Mutations at the interface of a minibinder for BTN85_0392

The binder covered a largely nonpolar surface of the archaeal UPF0251 protein BTN85_0392, formed by two helices and the neighbouring loops and strands, with charged side chains around its rim. The structures and binding changes described here were all computed by prediction, and none was measured in the lab.

Target sequence: MGKRKRKRGRPRCPRKVKDLPEADVFKPRGIPARELERTKLNIEELEAVRLTDIEDMTQNEAANEMGISRKSFWNDLKKARRKIAEALVQGKAIEIRGGNYSIEKDKKEENKEN

Starting binder, 64 residues: SRLEALLGRVAAGIAALQPGEVSRRLIRRVERDLEEFKKEPRTPENEFVIAYAESVLERLRAKQ

The two are predicted to dock like this:
């Protein structure tokens, strides 16, 4: 019975992220957070959006910046965009937390805890 | 579409609220796309998008 481990997912490479976000929850005004469904946006997923849409990097450049393959970067970016769009249209709260990342500066006091 | 434009801008705005600077250009782009989107019918989904965009815009302006 299950003597062969049927993948629990391959370990993902930690994504290099410049810094932790200052804001960790977004929601529409006028609705209590308790009443909203939540969408978790991983920190590296948000970083993919930042590198692409703020820093105007190509996917190759951004993937290099995060220390991952181009395909992994595209998957992170696509997932981030989908989660954000769904939350905006359906009125879900966005919680920015977790994921598999490392901070570019080692001197940050905040460990990356999942 | 106006929706796609605003969704992209709000996503960029959320991403810009990390440590660092928020550009005036980003704020103006969010403002413009929000103004255009407000011309759409007032469905419940569109009201959520507007409320979200206004929330993000407020934070971007405060950080500027």

The binder's first helix lay across target L46, V49, R50 and I84, while its third ran along the target's F26 to R29 loop. Both reached target F26 and L88. Each mutant was made from, and compared with, the best design so far, called the template. Residues belong to the binder unless assigned to the target.

With A11I and P19A, both in the first helix, the modelled interface improved. A11 had touched only target I84, whereas isoleucine also reached target V49 and R81. Position 19 moved from target D19, P21 and E22 to target R50. Either fuller packing or the removal of a helix-straining proline could have helped, and both mutations entered the template.

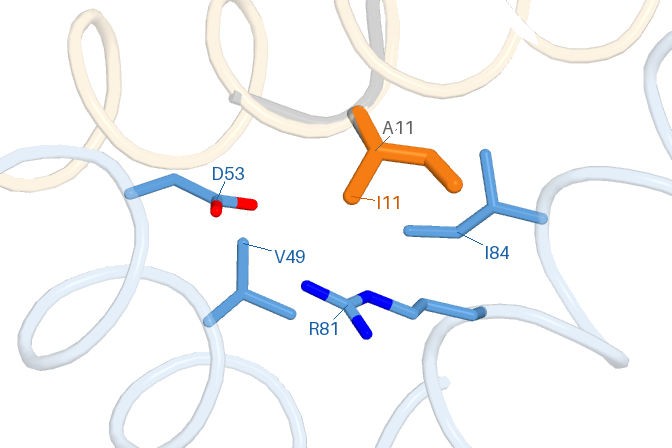
A11I beside target V49, R81 and I84, with the old side chain gray, the new one orange and target residues blue. In every panel, a dashed line is a polar contact in that particular model; a bond that most other predictions lack is treated as absent in the text.

Y52F, in the third helix, also improved the modelled interface and was kept. The tyrosine had hydrogen-bonded to the backbone of target F26, K92 and I94. Phenylalanine gave up those bonds but stayed against target F26, K27, P28, L88 and I94. Burying the hydroxyl may have cost more than its bonds repaid.

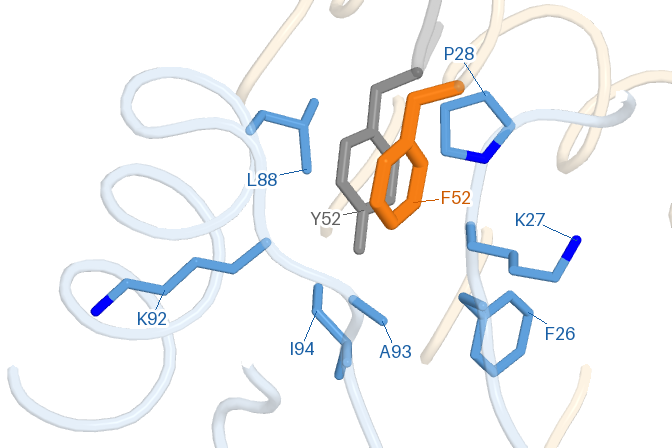
Y52F among target F26, P28, L88, K92 and I94.

The modelled interface deteriorated sharply with A15M and R59I, and the binder could not be placed reliably. A15 had sat against target L46, V49 and R50, perhaps with no room for methionine. R59 had made a salt bridge to target D24 and a hydrogen bond to the backbone of target V25, neither possible for an isoleucine side chain.

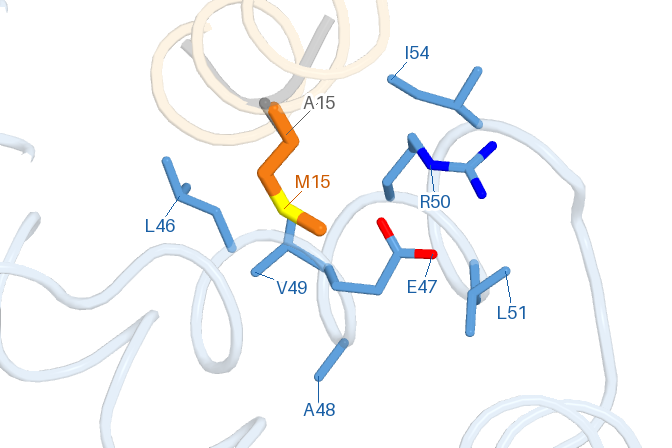
A15M overlaid on the template's pose, near target L46, V49 and R50.

Combining V10Y, E21H and A51Y likewise caused a large deterioration, leaving no trustworthy model of the complex. V10 had rested on target L88 and A51 on target P28, so tyrosines might have crowded either spot. The loop residue E21 also lost the charge that had paired with target R50.

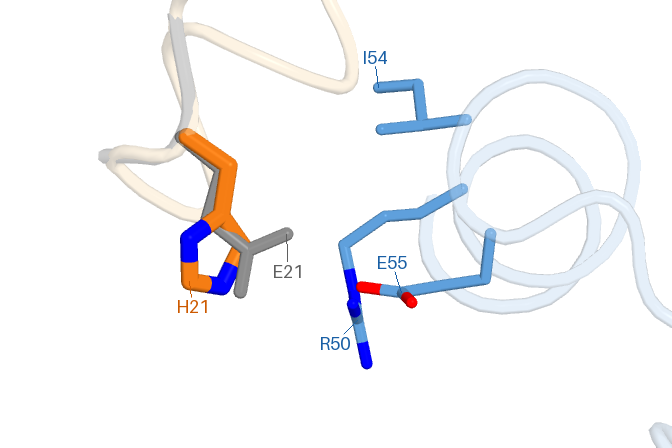
E21H overlaid on the template's pose, near target R50, I54 and E55.

With L17K and F48Y, the modelled interface deteriorated greatly. Lysine still met target F26, but put a charge where leucine had offered hydrocarbon. F48 had nestled among target P28, I31, L36, L88, G91 and K92, and of these tyrosine retained only G91. Added polarity at either site was a plausible cause.

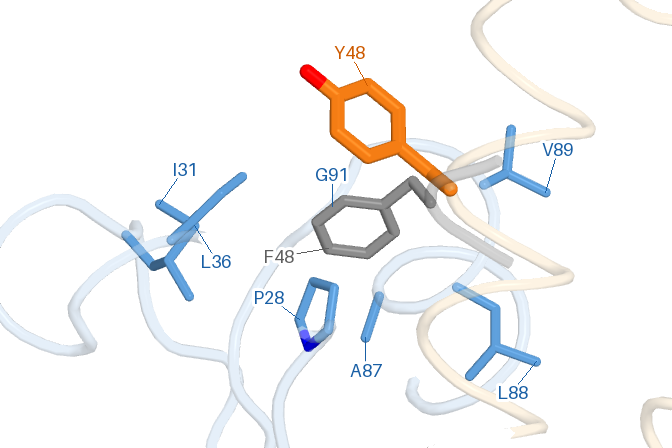
F48Y with target P28, I31, L36, L88 and G91.

The mutant carrying L7K, V49D and E58Q deteriorated severely, with no dependable binding geometry predicted. L7 and V49 had both covered target L88, an unpromising neighbour for charged groups, and E58 had formed a salt bridge with target R29. The individual costs could not be separated.

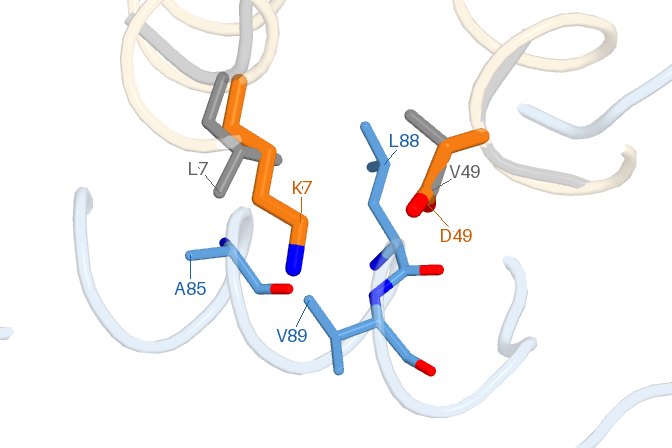
L7K and V49D superposed on the template's pose, beside target A85, L88 and V89.

F48M alone made the modelled interface deteriorate. Methionine held on to target P28, I31 and G91 but lost target L36, L88 and K92. The flexible chain apparently filled this site less well than the ring, and a new backbone hydrogen bond between A51 and target R29 did not compensate.

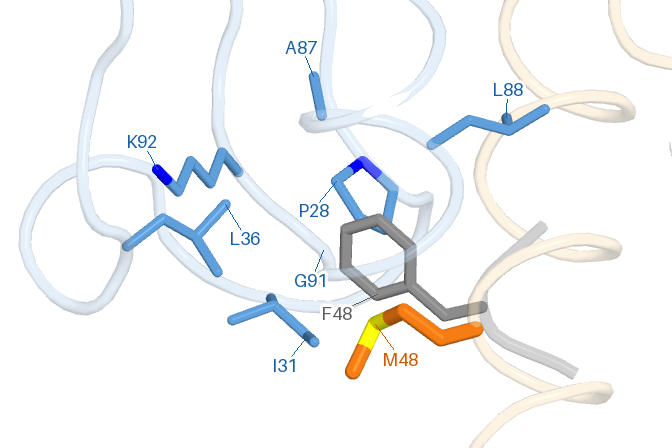
F48M among target P28, I31, L36, G91 and K92.

A much larger deterioration followed F48E and E58D, and the binder's position became uncertain. Glutamate would have brought a charge into the mostly nonpolar surroundings of F48, while the shorter D58 might have reached target R29 less easily.

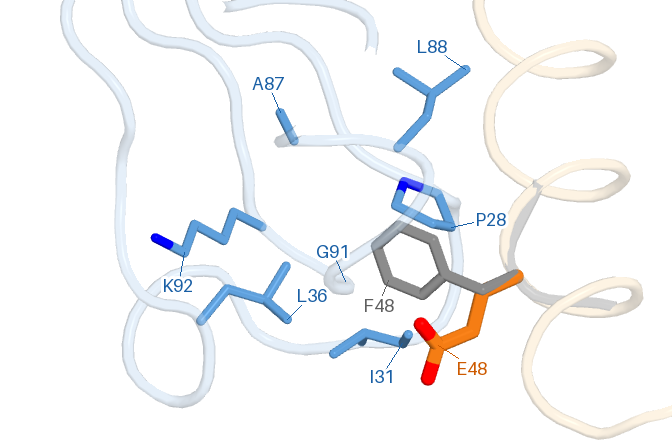
F48E overlaid on the template's pose, near target P28, I31 and L88.

V10I with A15D also made the modelled interface deteriorate badly, with no convincing placement. Isoleucine was a modest enlargement beside target L88. Aspartate seemed the likelier problem, since it would have been pressed against target L46 and V49, although it was not tested alone.

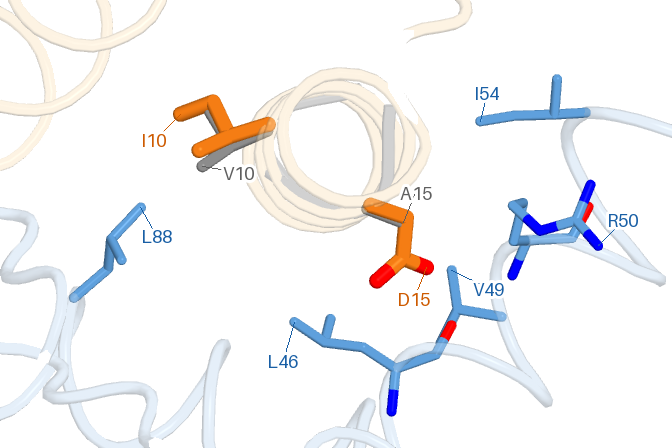
A15D and V10I superposed on the template's pose, with target L46, V49, R50 and L88.

With I11A, E21K and F48H, the modelled interface improved, and this mutant became the template. Histidine traded the broad packing of phenylalanine for a hydrogen bond to the backbone of target V89 and contact with target Q90 and G91. Nearby, E45 and V49 regained contact with target V89. K21 had no steady partner, but the swap removed a repulsion from target E55 along with the bridge to target R50. Position 11 again touched only target I84, so the isoleucine was dispensable in this combination.

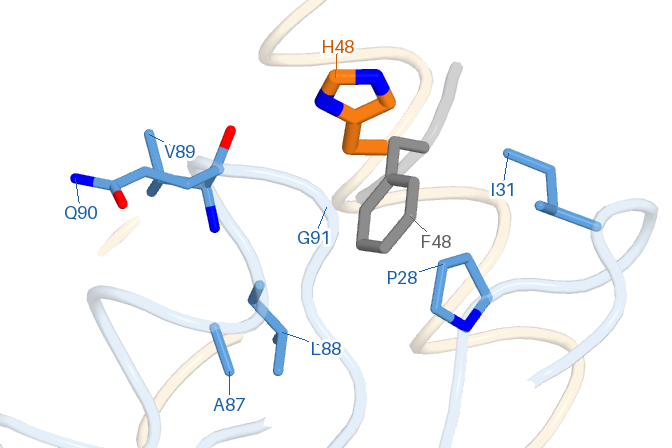
F48H beside target V89, Q90 and G91.

Restoring tyrosine with F52Y made the modelled interface deteriorate steeply. The hydrogen bonds to the backbone of target F26, K92 and I94 returned, and A51 lost contact with target P28. Those contacts hardly explained so large a loss, but phenylalanine had now been preferred in two backgrounds.

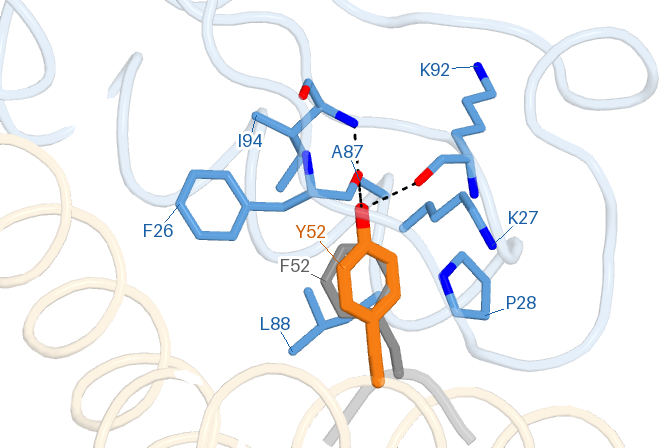
F52Y among target F26, P28, K92 and I94.

Q18W and V56I improved the modelled interface and were both carried forward. Q18 had touched target P21, L46 and I96 and hydrogen-bonded to target D24. Tryptophan spread over target V17, P21, I43, L46, E47 and R50. In the third helix, isoleucine settled against target F26, which valine had only grazed. Both probably buried more nonpolar surface, though neither could be credited alone.

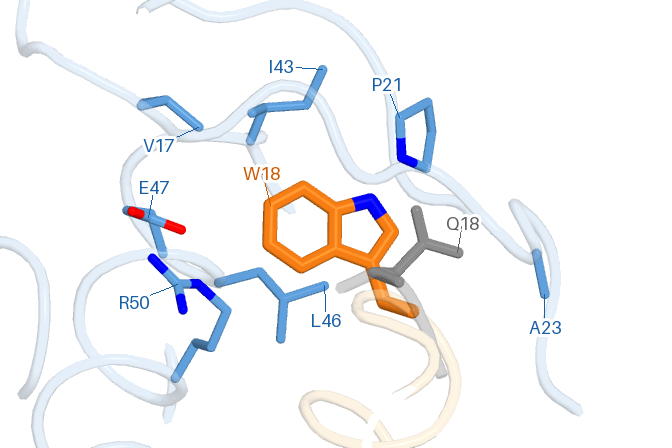
Q18W with target V17, P21, I43, L46, E47 and R50.

The modelled interface deteriorated with W18Y and K21F. The smaller ring at 18 retained only target I43 and L46. K21, which in this template formed a salt bridge with target E55, gave way to a phenylalanine without a lasting contact. Either loss could have mattered.

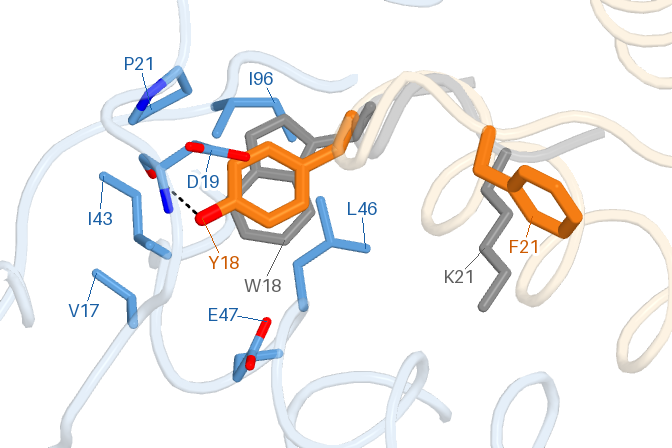
W18Y and K21F, with target V17, P21, I43 and L46.

Trimming the histidine with H48A also made the modelled interface deteriorate. Alanine merely brushed target L88 and V89, lacking the hydrogen bond and the contacts with target Q90 and G91. This suggested that the histidine side chain did useful work at the end of that target helix.

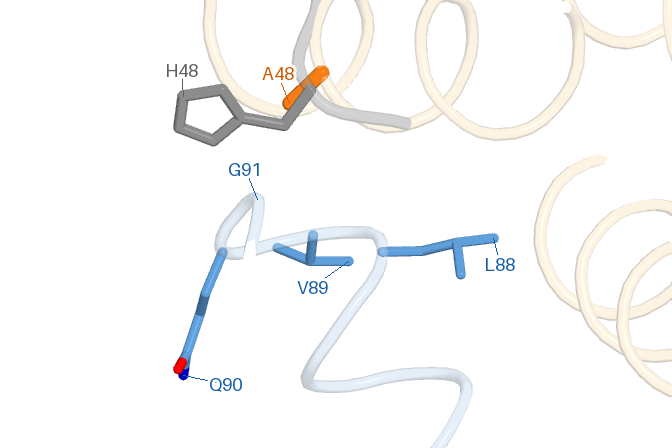
H48A beside target L88, V89, Q90 and G91.

Together, W18Y, H48F and S55G left the modelled interface essentially unchanged, and the template stayed. This time Y18 hydrogen-bonded to target E47 and touched target L20, I43, L46 and R50. F48 recovered its broad packing in place of the bond to target V89, while glycine lost the serine's bond to the backbone of target K27. Gains and losses may have cancelled.

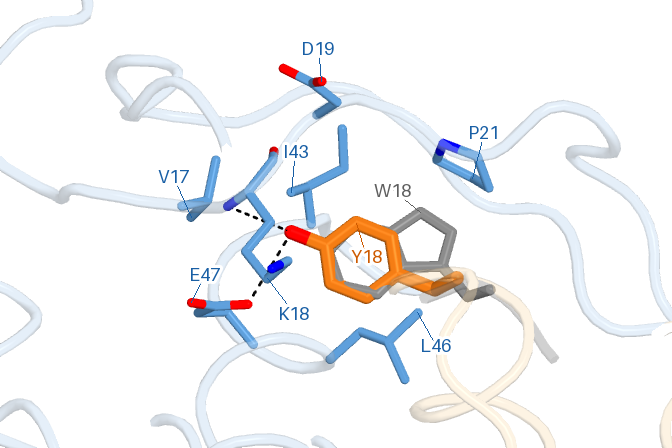
W18Y near target P21, I43, L46 and E47.

A16H and W18D brought a severe deterioration, and no reliable complex emerged. Aspartate could not have covered the tryptophan's patch and would have placed a negative charge near target E47. Histidine may also have been too bulky where A16 met target I54.

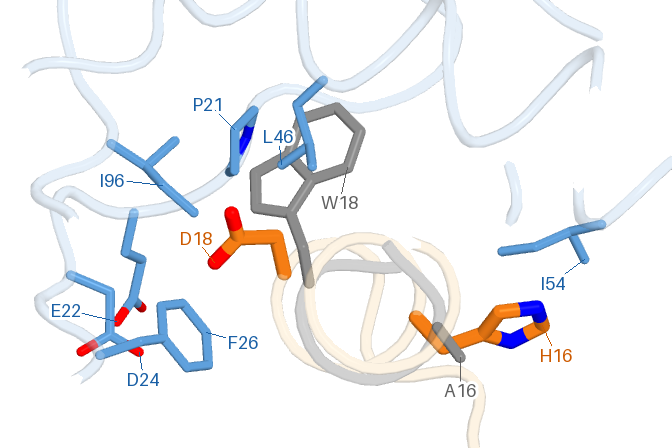
W18D and A16H overlaid on the template's pose, with target P21, L46 and I54.

With G8P, V49M and E58D, the modelled interface deteriorated heavily. The contacts explained little: M49 still lay on target L88 and V89, and D58 still paired with target R29. Position 8 lost a marginal contact with target D53, and A16 left target I54, so proline may have distorted the first helix.

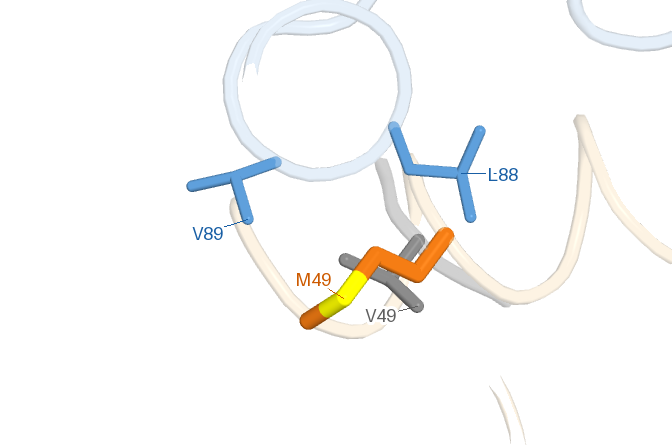
V49M against target L88 and V89.

W18Y with A19P made the modelled interface deteriorate greatly. Y18 reached only target P21 and L46, and K21 lost its bridge to target E55, although proline, like alanine, touched target R50. Since other mutants containing W18Y had fared less badly, the proline may have disturbed the helix end that presented the ring.

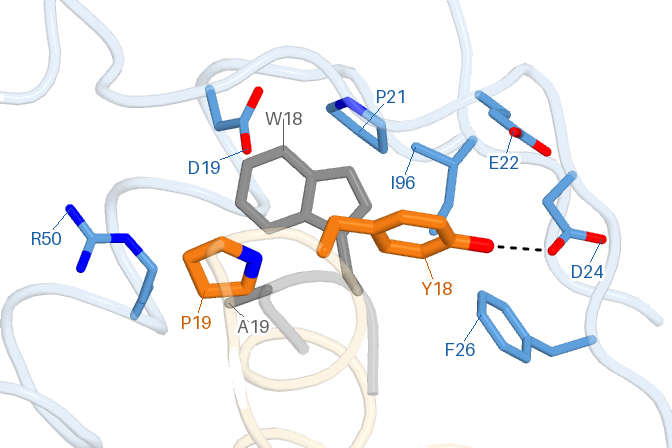
W18Y and A19P with target P21, E22, F26 and R50.

The best design was therefore the template produced by Q18W and V56I, which also carried P19A, E21K, F48H and Y52F. Its interface was confidently predicted and far better than that of the start.

Final binder: SRLEALLGRVAAGIAALWAGKVSRRLIRRVERDLEEFKKEPRTPENEHVIAFAESILERLRAKQ

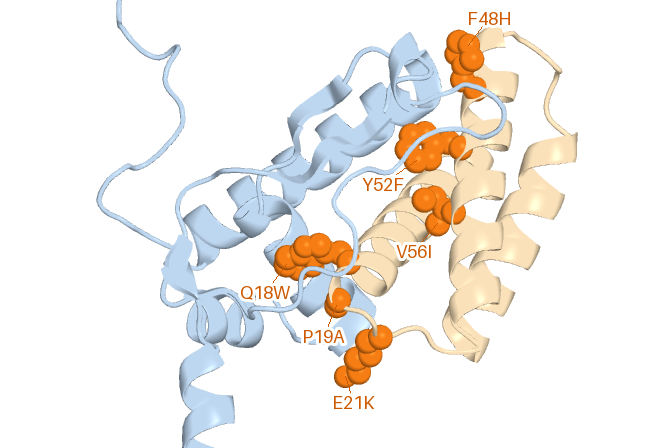
The final complex, with the target pale blue, the binder pale orange and side chains that differ from the start as orange spheres.

Overall, the predictions favored a nonpolar core over target F26 and L88, supplied by L7, V10, I14, L17, V49, F52 and I56, with phenylalanine clearly preferred to tyrosine at 52. They favored a broad ring at 18, tryptophan in the best design, and at 48 either a histidine bonding to the target backbone or a well-packed phenylalanine. The best design kept alanines at 15, 16 and 19, close against the target helix. Around the rim, K21 paired with target E55, E54 and E58 paired with target R29, and S55 and R59 bonded to the target's loop backbone. Single mutations argued against tyrosine at 52 and methionine or alanine at 48. Combined mutations argued, less directly, against charges in the core, bulk at the close-fitting alanines and proline in the first helix.